The target is a PE domain-containing protein from Gordonia.

Target sequence: MPEPKLSVEADELLTAAADLDRLADRVERSVIGASDRKTIAAAGRDEVSVAVASSFDAVAQGFDDDAASGVLELRKLAATLRAQSTRIVGADEEIARSMRT

Starting minibinder sequence: MSKKLKKLIKLVDKALDNEVIDYDEDNPKLSKFVRRSKKQAKEGVKIYEEYEKNNEDEDDEFEEEILKFLEAPLELAPLGIEINIVLKKIKKL

Folding the sequences together gives this model.
């Protein structure tokens, strides 16, 4: 069993986990930025400006809910990949220990 | 229409053209998030386009507020492409 293949798989899992966490960080930053901009002041009191502001408020509400769910799922998957990488490294170390004996 | 909004719309169009892998069996909640994120970005762009068509006397400050508000939803569509790329890599492992 070639060691470079197992090392490549564990490294690729860690790289994917880091990418997922970075993507989760980017989603979180977008949500934080949107929270500063969640309220659009109607430009005037006319019905069109109020309707447009209301439509964007509805989009913002859906975005916040989806973003929170997405961040959680990205973090969970990243944690799963790191656990899998740890299991691969642990199995490789156990094989190496048994060969030394 | 601002140059920034035009660039964001092009990114959303590219994201919508890329086929998202069906993850219903492997990652159903994440697949749902990616699909909904692309749908929300598309809906936000549609709302803005309808506003532009119906308003001849545009308020530049109101338009800037709308663009700032839409930045987060419009950024999610390109992130969906990046998420899909990572998910494809994971499937190969």
């Amino acid at each position: 069993m070639p060691e470079p293949k197992l090392s490549v798989e564990a490294d690729e899992l860690l790289t994917a986990a880091a990418d997922l966490d970075r993507l989760a960080d980017r989603v979180e930053r977008s949500v934080i930025g949107a929270s500063d901009r969640k309220t659009i002041a109607a430009a005037g009191r006319d019905e069109v400006s109020v309707a447009v502001a209301s439509s964007f408020d509805a989009v913002a509400q859906g975005f916040d809910d989806d973003a929170a769910s997405g961040v959680l799922e990205l973090r969970k998957l990243a944690a799963t990949l790191r656990a899998q990488s740890t299991r691969i490294v642990g199995a490789d170390e156990e094989i190496a220990r048994s060969m030394r004996t | 229409m601002s140059k920034k909004l035009k660039k964001l719309i092009k990114l959303v169009d590219k994201a919508l053209d890329n086929e998202v892998i069906d993850y219903d069996e492997d990652n159903p909640k994440l697949s749902k998030f990616v699909r909904r994120s692309k749908k929300q970005a598309k809906e936000g762009v549609k709302i803005y386009e309808e506003y532009e068509k119906n308003n001849e006397d545009e308020d530049d400050e109101f338009e800037e507020e709308i663009l700032k508000f839409l930045e987060a939803p419009l950024e999610l569509a390109p992130l969906g492409i990046e998420i899909n790329i990572v998910l494809k890599k994971i499937k190969k492992l």

All structures and binding outcomes here are computed predictions, with no experiment behind them.

## Variant 1: positions 69 and 86

The edits p.Phe69Ile and p.Val86Met both lie in binder helix 3. Phe69 rests on the target's Ile40, Phe56 and Ala60, and Val86 on its Ala16 and Leu20. Basically, the pair pushes predicted binding nowhere, so the starting sequence remains the working design.

Ile69 keeps only target Phe56, while Met86 adds target Asp19. A loss at one site may offset a gain at the other.

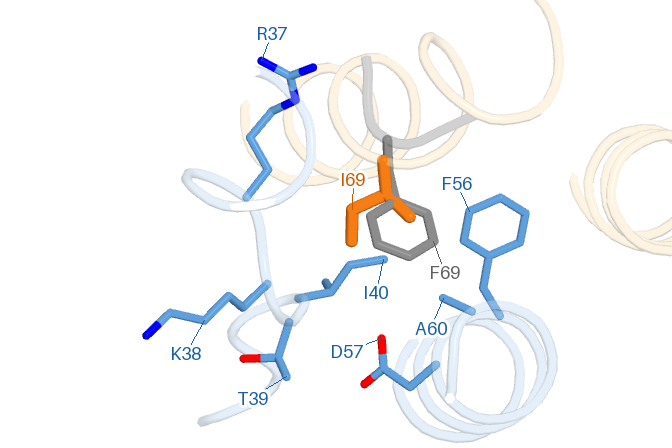
The p.Phe69Ile site with target Ile40, Phe56 and Ala60; close-ups show the old side chain in gray, the new in orange and target residues in blue. In every panel, a dashed line is a polar contact in that particular model; only those that persist from model to model count as bonds in the text.

## Variant 2: position 60

The edit p.Asp60Pro replaces a residue of binder helix 3 that has no lasting contact with the target. In this variant, the predicted interaction is preserved, and the working design is unchanged.

Pro60 also stays clear of the target, though binder Gln40 gains a hydrogen bond to target Asp66. Proline is probably tolerated because a helix's first turn does not need its backbone NH.

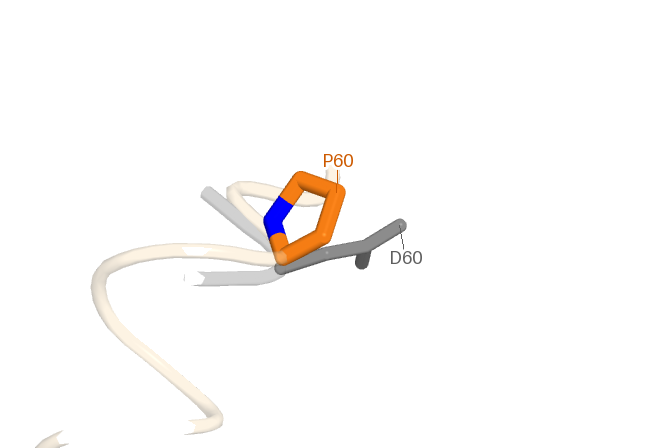
The p.Asp60Pro site, with no target residue near enough to draw.

## Variant 3: positions 79 and 90

In binder helix 3, p.Leu79Tyr alters a contact with target Arg26, and p.Ile90Met one with target Ala16 and Leu81. Together they greatly weaken predicted binding, and neither is kept.

The binder can no longer be placed reliably, so its new contacts are unknown. Tyrosine may be too bulky, or flexible methionine may fit less snugly than isoleucine.

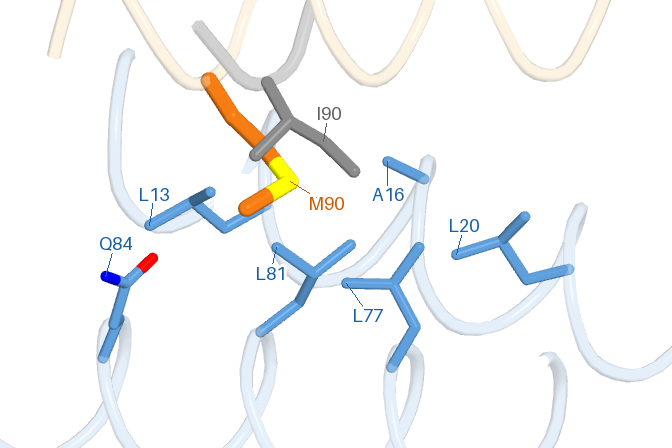
The p.Ile90Met site with target Ala16, Leu20 and Leu81.

## Variant 4: positions 33 and 79

This variant combines p.Phe33Tyr in binder helix 2 with p.Leu79Phe in helix 3. Phe33 lies against target Val27, Asp66, Ala67 and Gly70, and Leu79 against target Arg26. As far as predicted binding goes, the pair is highly detrimental and is dropped.

No dependable arrangement of the complex emerges. A ring at 79 has again accompanied a large loss, which suggests crowding, although burying a hydroxyl at 33 could also be costly.

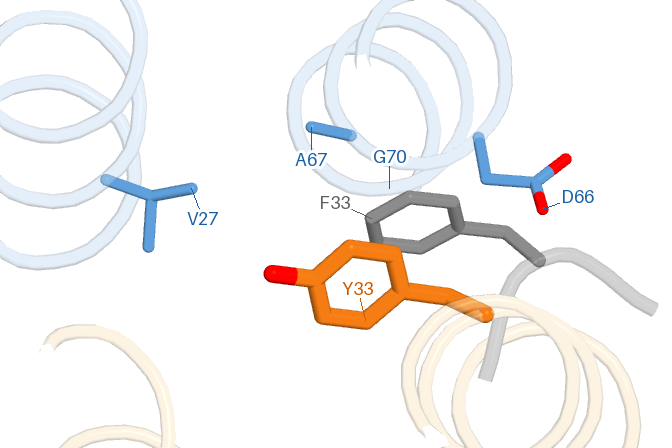
The p.Phe33Tyr site with target Val27, Asp66, Ala67 and Gly70.

## Variant 5: position 87

The edit p.Leu87Phe enlarges a residue of binder helix 3 that only grazes target Leu77. The modelled complex is likely looser than with the working design, so leucine stays.

The binder's placement is uncertain. This edit alone accounts for the loss, perhaps because a rigid ring lacks room here.

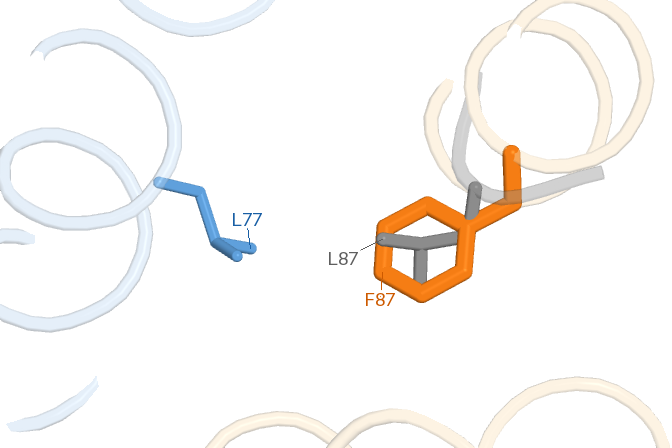
The p.Leu87Phe site beside target Leu77.

## Variant 6: positions 79 and 86

Binder helix 3 receives p.Leu79Ile, at the contact with target Arg26, and p.Val86Leu, at the contact with target Ala16 and Leu20. Computationally, this variant binds more favorably than the working design and takes its place.

Ile79 adds target Val27, and Leu86 adds target Asp19. Binder Lys89 loses its salt bridge to that aspartate, while binder Gln40 gains a hydrogen bond to target Asp66. Modest aliphatic reshaping probably improves the fit along the target helix, though neither edit can be credited alone.

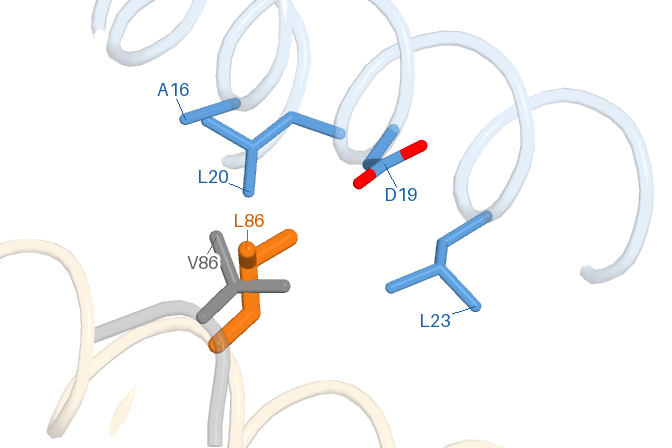
The p.Val86Leu site with target Ala16, Asp19, Leu20 and Leu23.

## Variant 7: positions 75 and 79

The edits p.Glu75Gln and p.Ile79Asn put amides into binder helix 3. Glu75 hydrogen-bonds to target Ser30, and Ile79 leans on target Arg26 and Val27. Basically, the pair pushes predicted binding sharply downward and is discarded.

The complex is too uncertain to read contacts from. Asparagine probably suits the nonpolar patch poorly, and removing a negative charge near the target's arginines may add to the cost.

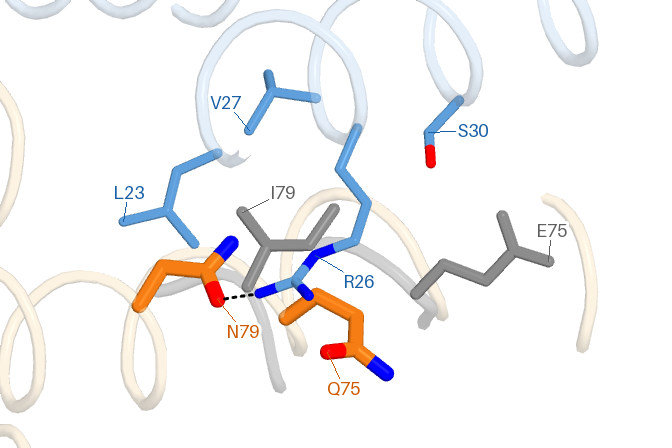
The p.Ile79Asn and p.Glu75Gln sites with target Leu23, Arg26, Val27 and Ser30.

## Variant 8: positions 40 and 83

Here p.Gln40Thr in binder helix 2 accompanies p.Ile83Met in helix 3. Gln40 touches target Phe63 and hydrogen-bonds to target Asp66, while Ile83 meets target Leu74. In this variant, the predicted interaction is weakened, and the working design stands.

Thr40 touches target Val59 and Phe63 without the hydrogen bond, and Met83 adds target Leu23. Binder Leu70 and Ala72 lose target Phe56 and Ser30, respectively. The local gains may come at the expense of seating elsewhere.

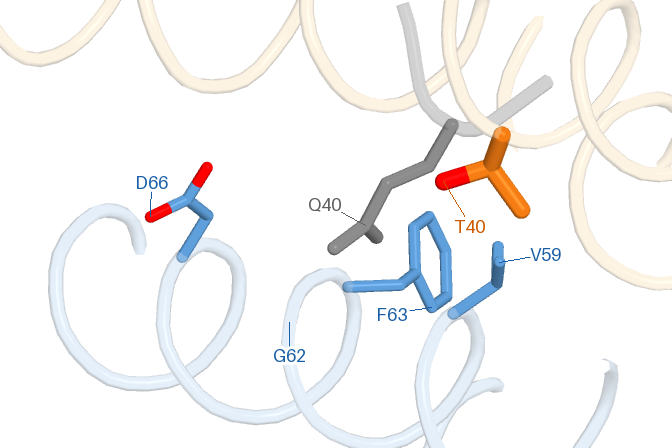
The p.Gln40Thr site with target Val59, Phe63 and Asp66.

## Variant 9: positions 29 and 40

Binder helix 2 takes p.Lys29His and p.Gln40Phe. Lys29 touches target Glu73 close to the like charge of target Lys76, and Gln40 engages target Phe63 and Asp66. These edits weaken predicted binding and are not carried forward.

His29 meets target Ser69 and Glu73, and Phe40 meets target Val59 and Phe63. The hydrogen bond disappears, and binder Leu70 again leaves target Phe56. Glutamine's slender, polar shape may fit better at 40, but histidine could share the blame.

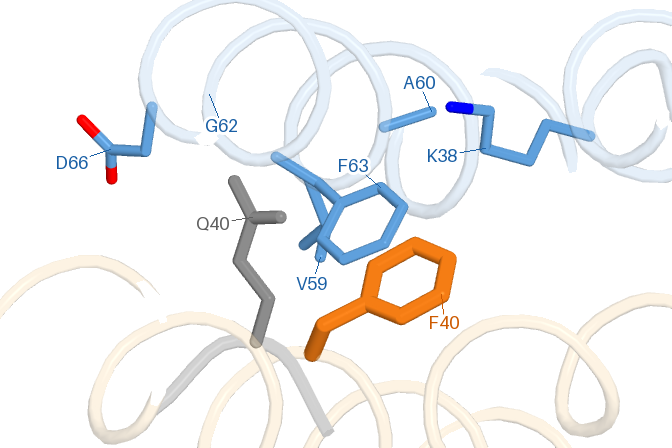
The p.Gln40Phe site with target Val59, Phe63 and Asp66.

## Variant 10: positions 76 and 86

The edits are p.Leu76Met and p.Leu86Phe in binder helix 3. Leu76 touches target Val27 and Phe63, and Leu86 touches target Ala16, Asp19 and Leu20. For predicted binding, the combination is detrimental, so both leucines stay.

Met76 keeps only target Phe63. Phe86 trades target Ala16 and Leu20 for Leu23, and binder Ile90 also loses Ala16. The ring may be too large to settle where leucine does.

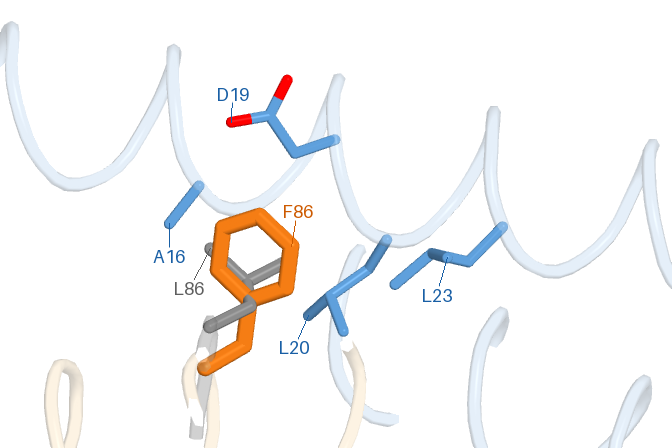
The p.Leu86Phe site with target Ala16, Asp19, Leu20 and Leu23.

## Variant 11: positions 82 and 83

The edits p.Glu82Lys and p.Ile83Phe change neighbors in binder helix 3. Glu82 touches target Leu23 and forms a salt bridge with target Arg26, while Ile83 meets target Leu74. The modelled complex is likely much looser than with the working design, which is retained.

No reliable binding geometry is found. Lysine may repel the arginine that glutamate attracts, and phenylalanine may crowd the target's leucines.

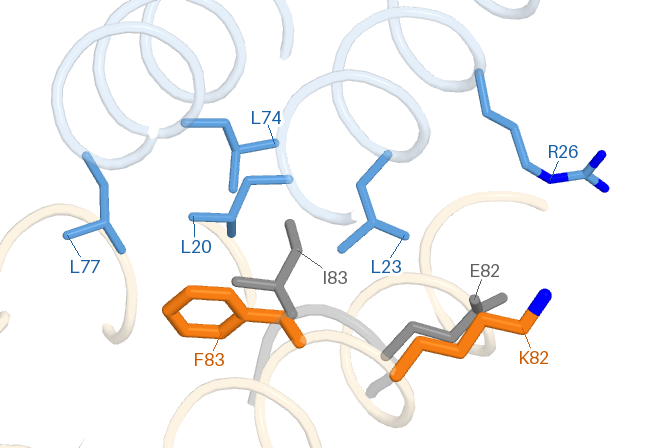
The p.Ile83Phe and p.Glu82Lys sites with target Leu23, Arg26 and Leu74.

## Variant 12: positions 47 and 72

This variant pairs p.Ile47Leu in binder helix 2 with p.Ala72Thr in helix 3. Ile47 rests on target Ser55 and Phe56, and Ala72 on target Ser30 and Phe63. Computationally, the variant binds more favorably and becomes the working design.

Leu47 keeps the same partners, while Thr72 only brushes target Ser30 and Ala34. Binder Phe33 gains target Phe63 and Ala67, and binder Arg36 hydrogen-bonds to the backbone of target Gln61. Binder Gln40 loses its hydrogen bond to target Asp66, so that bond appears dispensable. The benefit may come from helix 2 settling differently, through either edit or both.

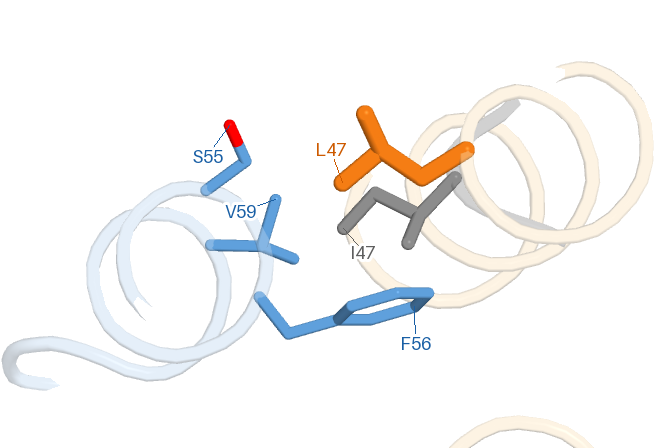
The p.Ile47Leu site with target Ser55, Phe56 and Val59.

## Variant 13: positions 66 and 79

Binder helix 3 takes p.Ile66Val and p.Ile79Met. Ile66 touches target Phe56, and Ile79 now spans target Leu23, Arg26 and Val27. Basically, the edits push predicted binding steeply downward and are left behind.

Both new residues keep those partners, so local contacts do not explain the drop. Farther away, binder Arg36 loses target Gln61 and Phe63, and binder Phe62 loses target Arg45, which may reflect a shifted fit.

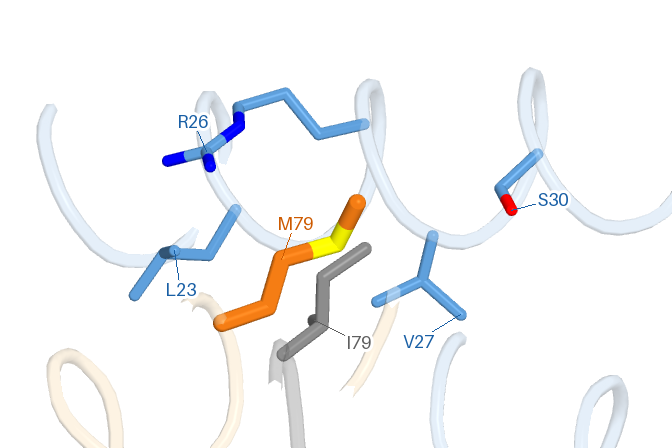
The p.Ile79Met site with target Leu23, Arg26, Val27 and Ser30.

## Variant 14: position 76

The edit p.Leu76Val shortens a side chain of binder helix 3 that meets target Val27 and Phe63. In this variant, the predicted interaction is strengthened, and Val76 joins the working design.

Valine keeps only target Phe63, and binder Ile83 gains target Leu23. Methionine at 76 also gives up target Val27, so that contact does not separate the outcomes. A smaller side chain may let the helix sit closer.

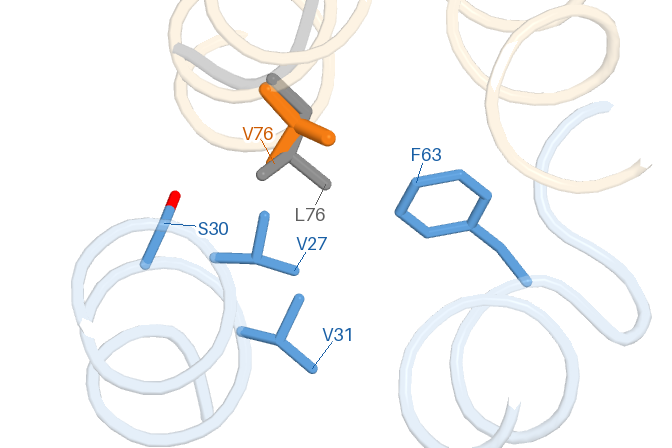
The p.Leu76Val site with target Val27, Ser30, Val31 and Phe63.

## Variant 15: position 26

The edit p.Asp26Lys reverses a charge in a binder loop, at a residue with no persistent target contact. It greatly weakens predicted binding, and aspartate stays.

Lys26 makes no lasting contact either, yet binder Arg36, Phe62 and Phe69 lose target Phe63, Val52 and Ala60, respectively. No direct contact explains this; altered loop shape or longer-range electrostatics may be responsible.

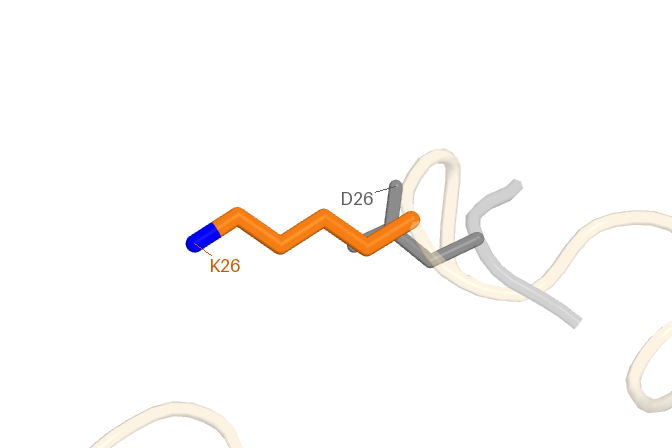
The p.Asp26Lys site, with no target residue near enough to draw.

## Variant 16: positions 65 and 68

The edits p.Glu65Ala and p.Lys68Leu remove charges from binder helix 3. Glu65 skims target Thr39, Ile40 and Ala41, and Lys68 just reaches target Arg37. As far as predicted binding goes, the pair is strongly detrimental and is not adopted.

Ala65 loses touch with the target, while Leu68 lies against target Arg37 and Lys38. Binder Arg36 again loses target Phe63. Charged side chains may suit the edge of this largely polar target loop better.

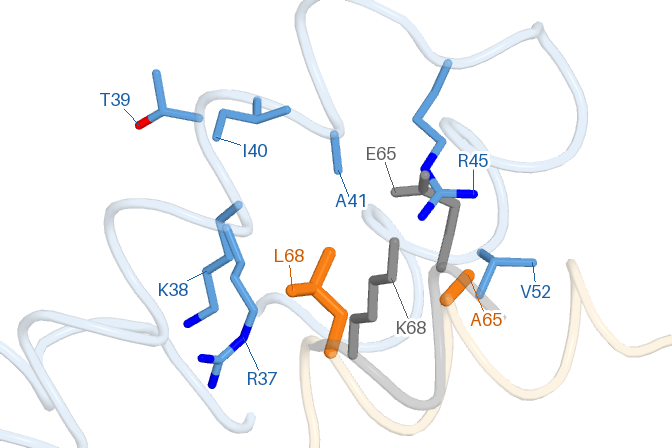
The p.Lys68Leu and p.Glu65Ala sites with target Arg37, Lys38, Thr39 and Ile40.

## Variant 17: positions 40 and 62

Here p.Gln40Asp in binder helix 2 joins p.Phe62Leu in helix 3. Gln40 touches target Val59 and Phe63, and Phe62 covers target Ile40, Arg45, Ser49 and Val52. The modelled complex is likely looser than with the working design, so neither edit is kept.

Leu62 retains only target Ser49. Asp40 keeps target Phe63 but sits near target Asp66, which loses its salt bridge to binder Lys32. Both reduced packing and charge repulsion plausibly contribute.

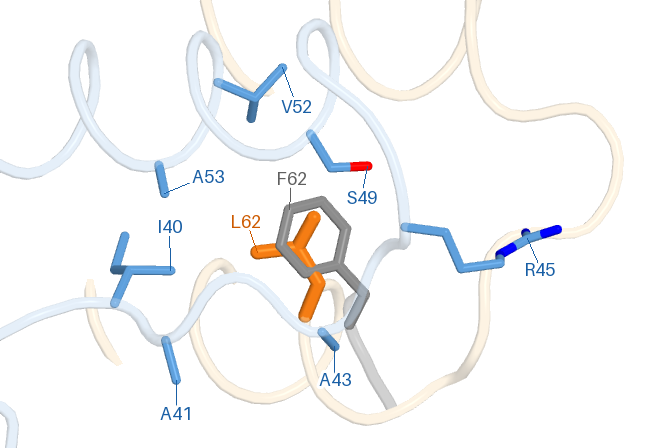
The p.Phe62Leu site with target Ile40, Arg45, Ser49 and Val52.

## The resulting design

The best design is variant 14, which carries p.Ile47Leu, p.Ala72Thr, p.Leu76Val, p.Leu79Ile and p.Val86Leu. Its predicted binding is far better than the starting design's, and its interface is modelled with confidence.

Final sequence: MSKKLKKLIKLVDKALDNEVIDYDEDNPKLSKFVRRSKKQAKEGVKLYEEYEKNNEDEDDEFEEEILKFLETPLEVAPIGIEINILLKKIKKL

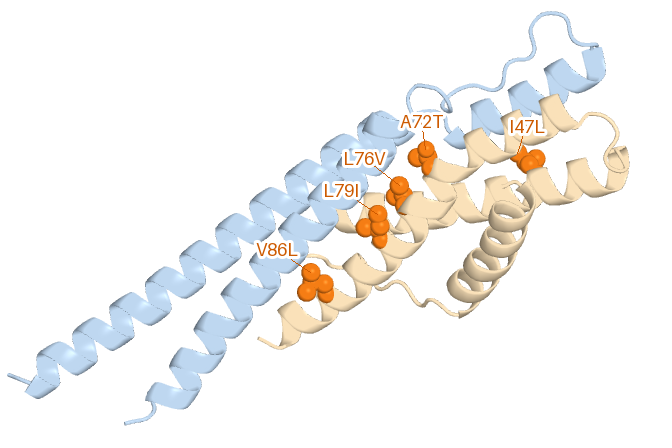
The final complex, with the target pale blue, the binder pale orange and side chains that differ from the start as orange spheres.

The predictions favor a nonpolar face across binder helices 2 and 3. Phenylalanines at 33, 62 and 69 make broad contacts, the first around target Phe63 and the others around target Ile40, while binder Leu47, Ile66 and Leu70 cover target Phe56. Farther along helix 3, aliphatic side chains are preferred: a small valine at 76, isoleucines at 79, 83 and 90, and leucines at 86 and 87. Of these, only 76 and 87 are tested alone.

Around that face, the favored design pairs opposite charges: binder Lys32 and Arg36 with target Asp66, binder Asp59 with target Arg45, binder Glu71 and Glu75 with target Arg37, and binder Glu82 with target Arg26. It also keeps binder Gln40, Glu65 and Lys68.

The predictions argue most directly against lysine at binder position 26 and phenylalanine at 87. Paired edits also caution against rings at 79, 83 or 86, asparagine or methionine at 79, a negative charge at 40 and a positive charge at 82.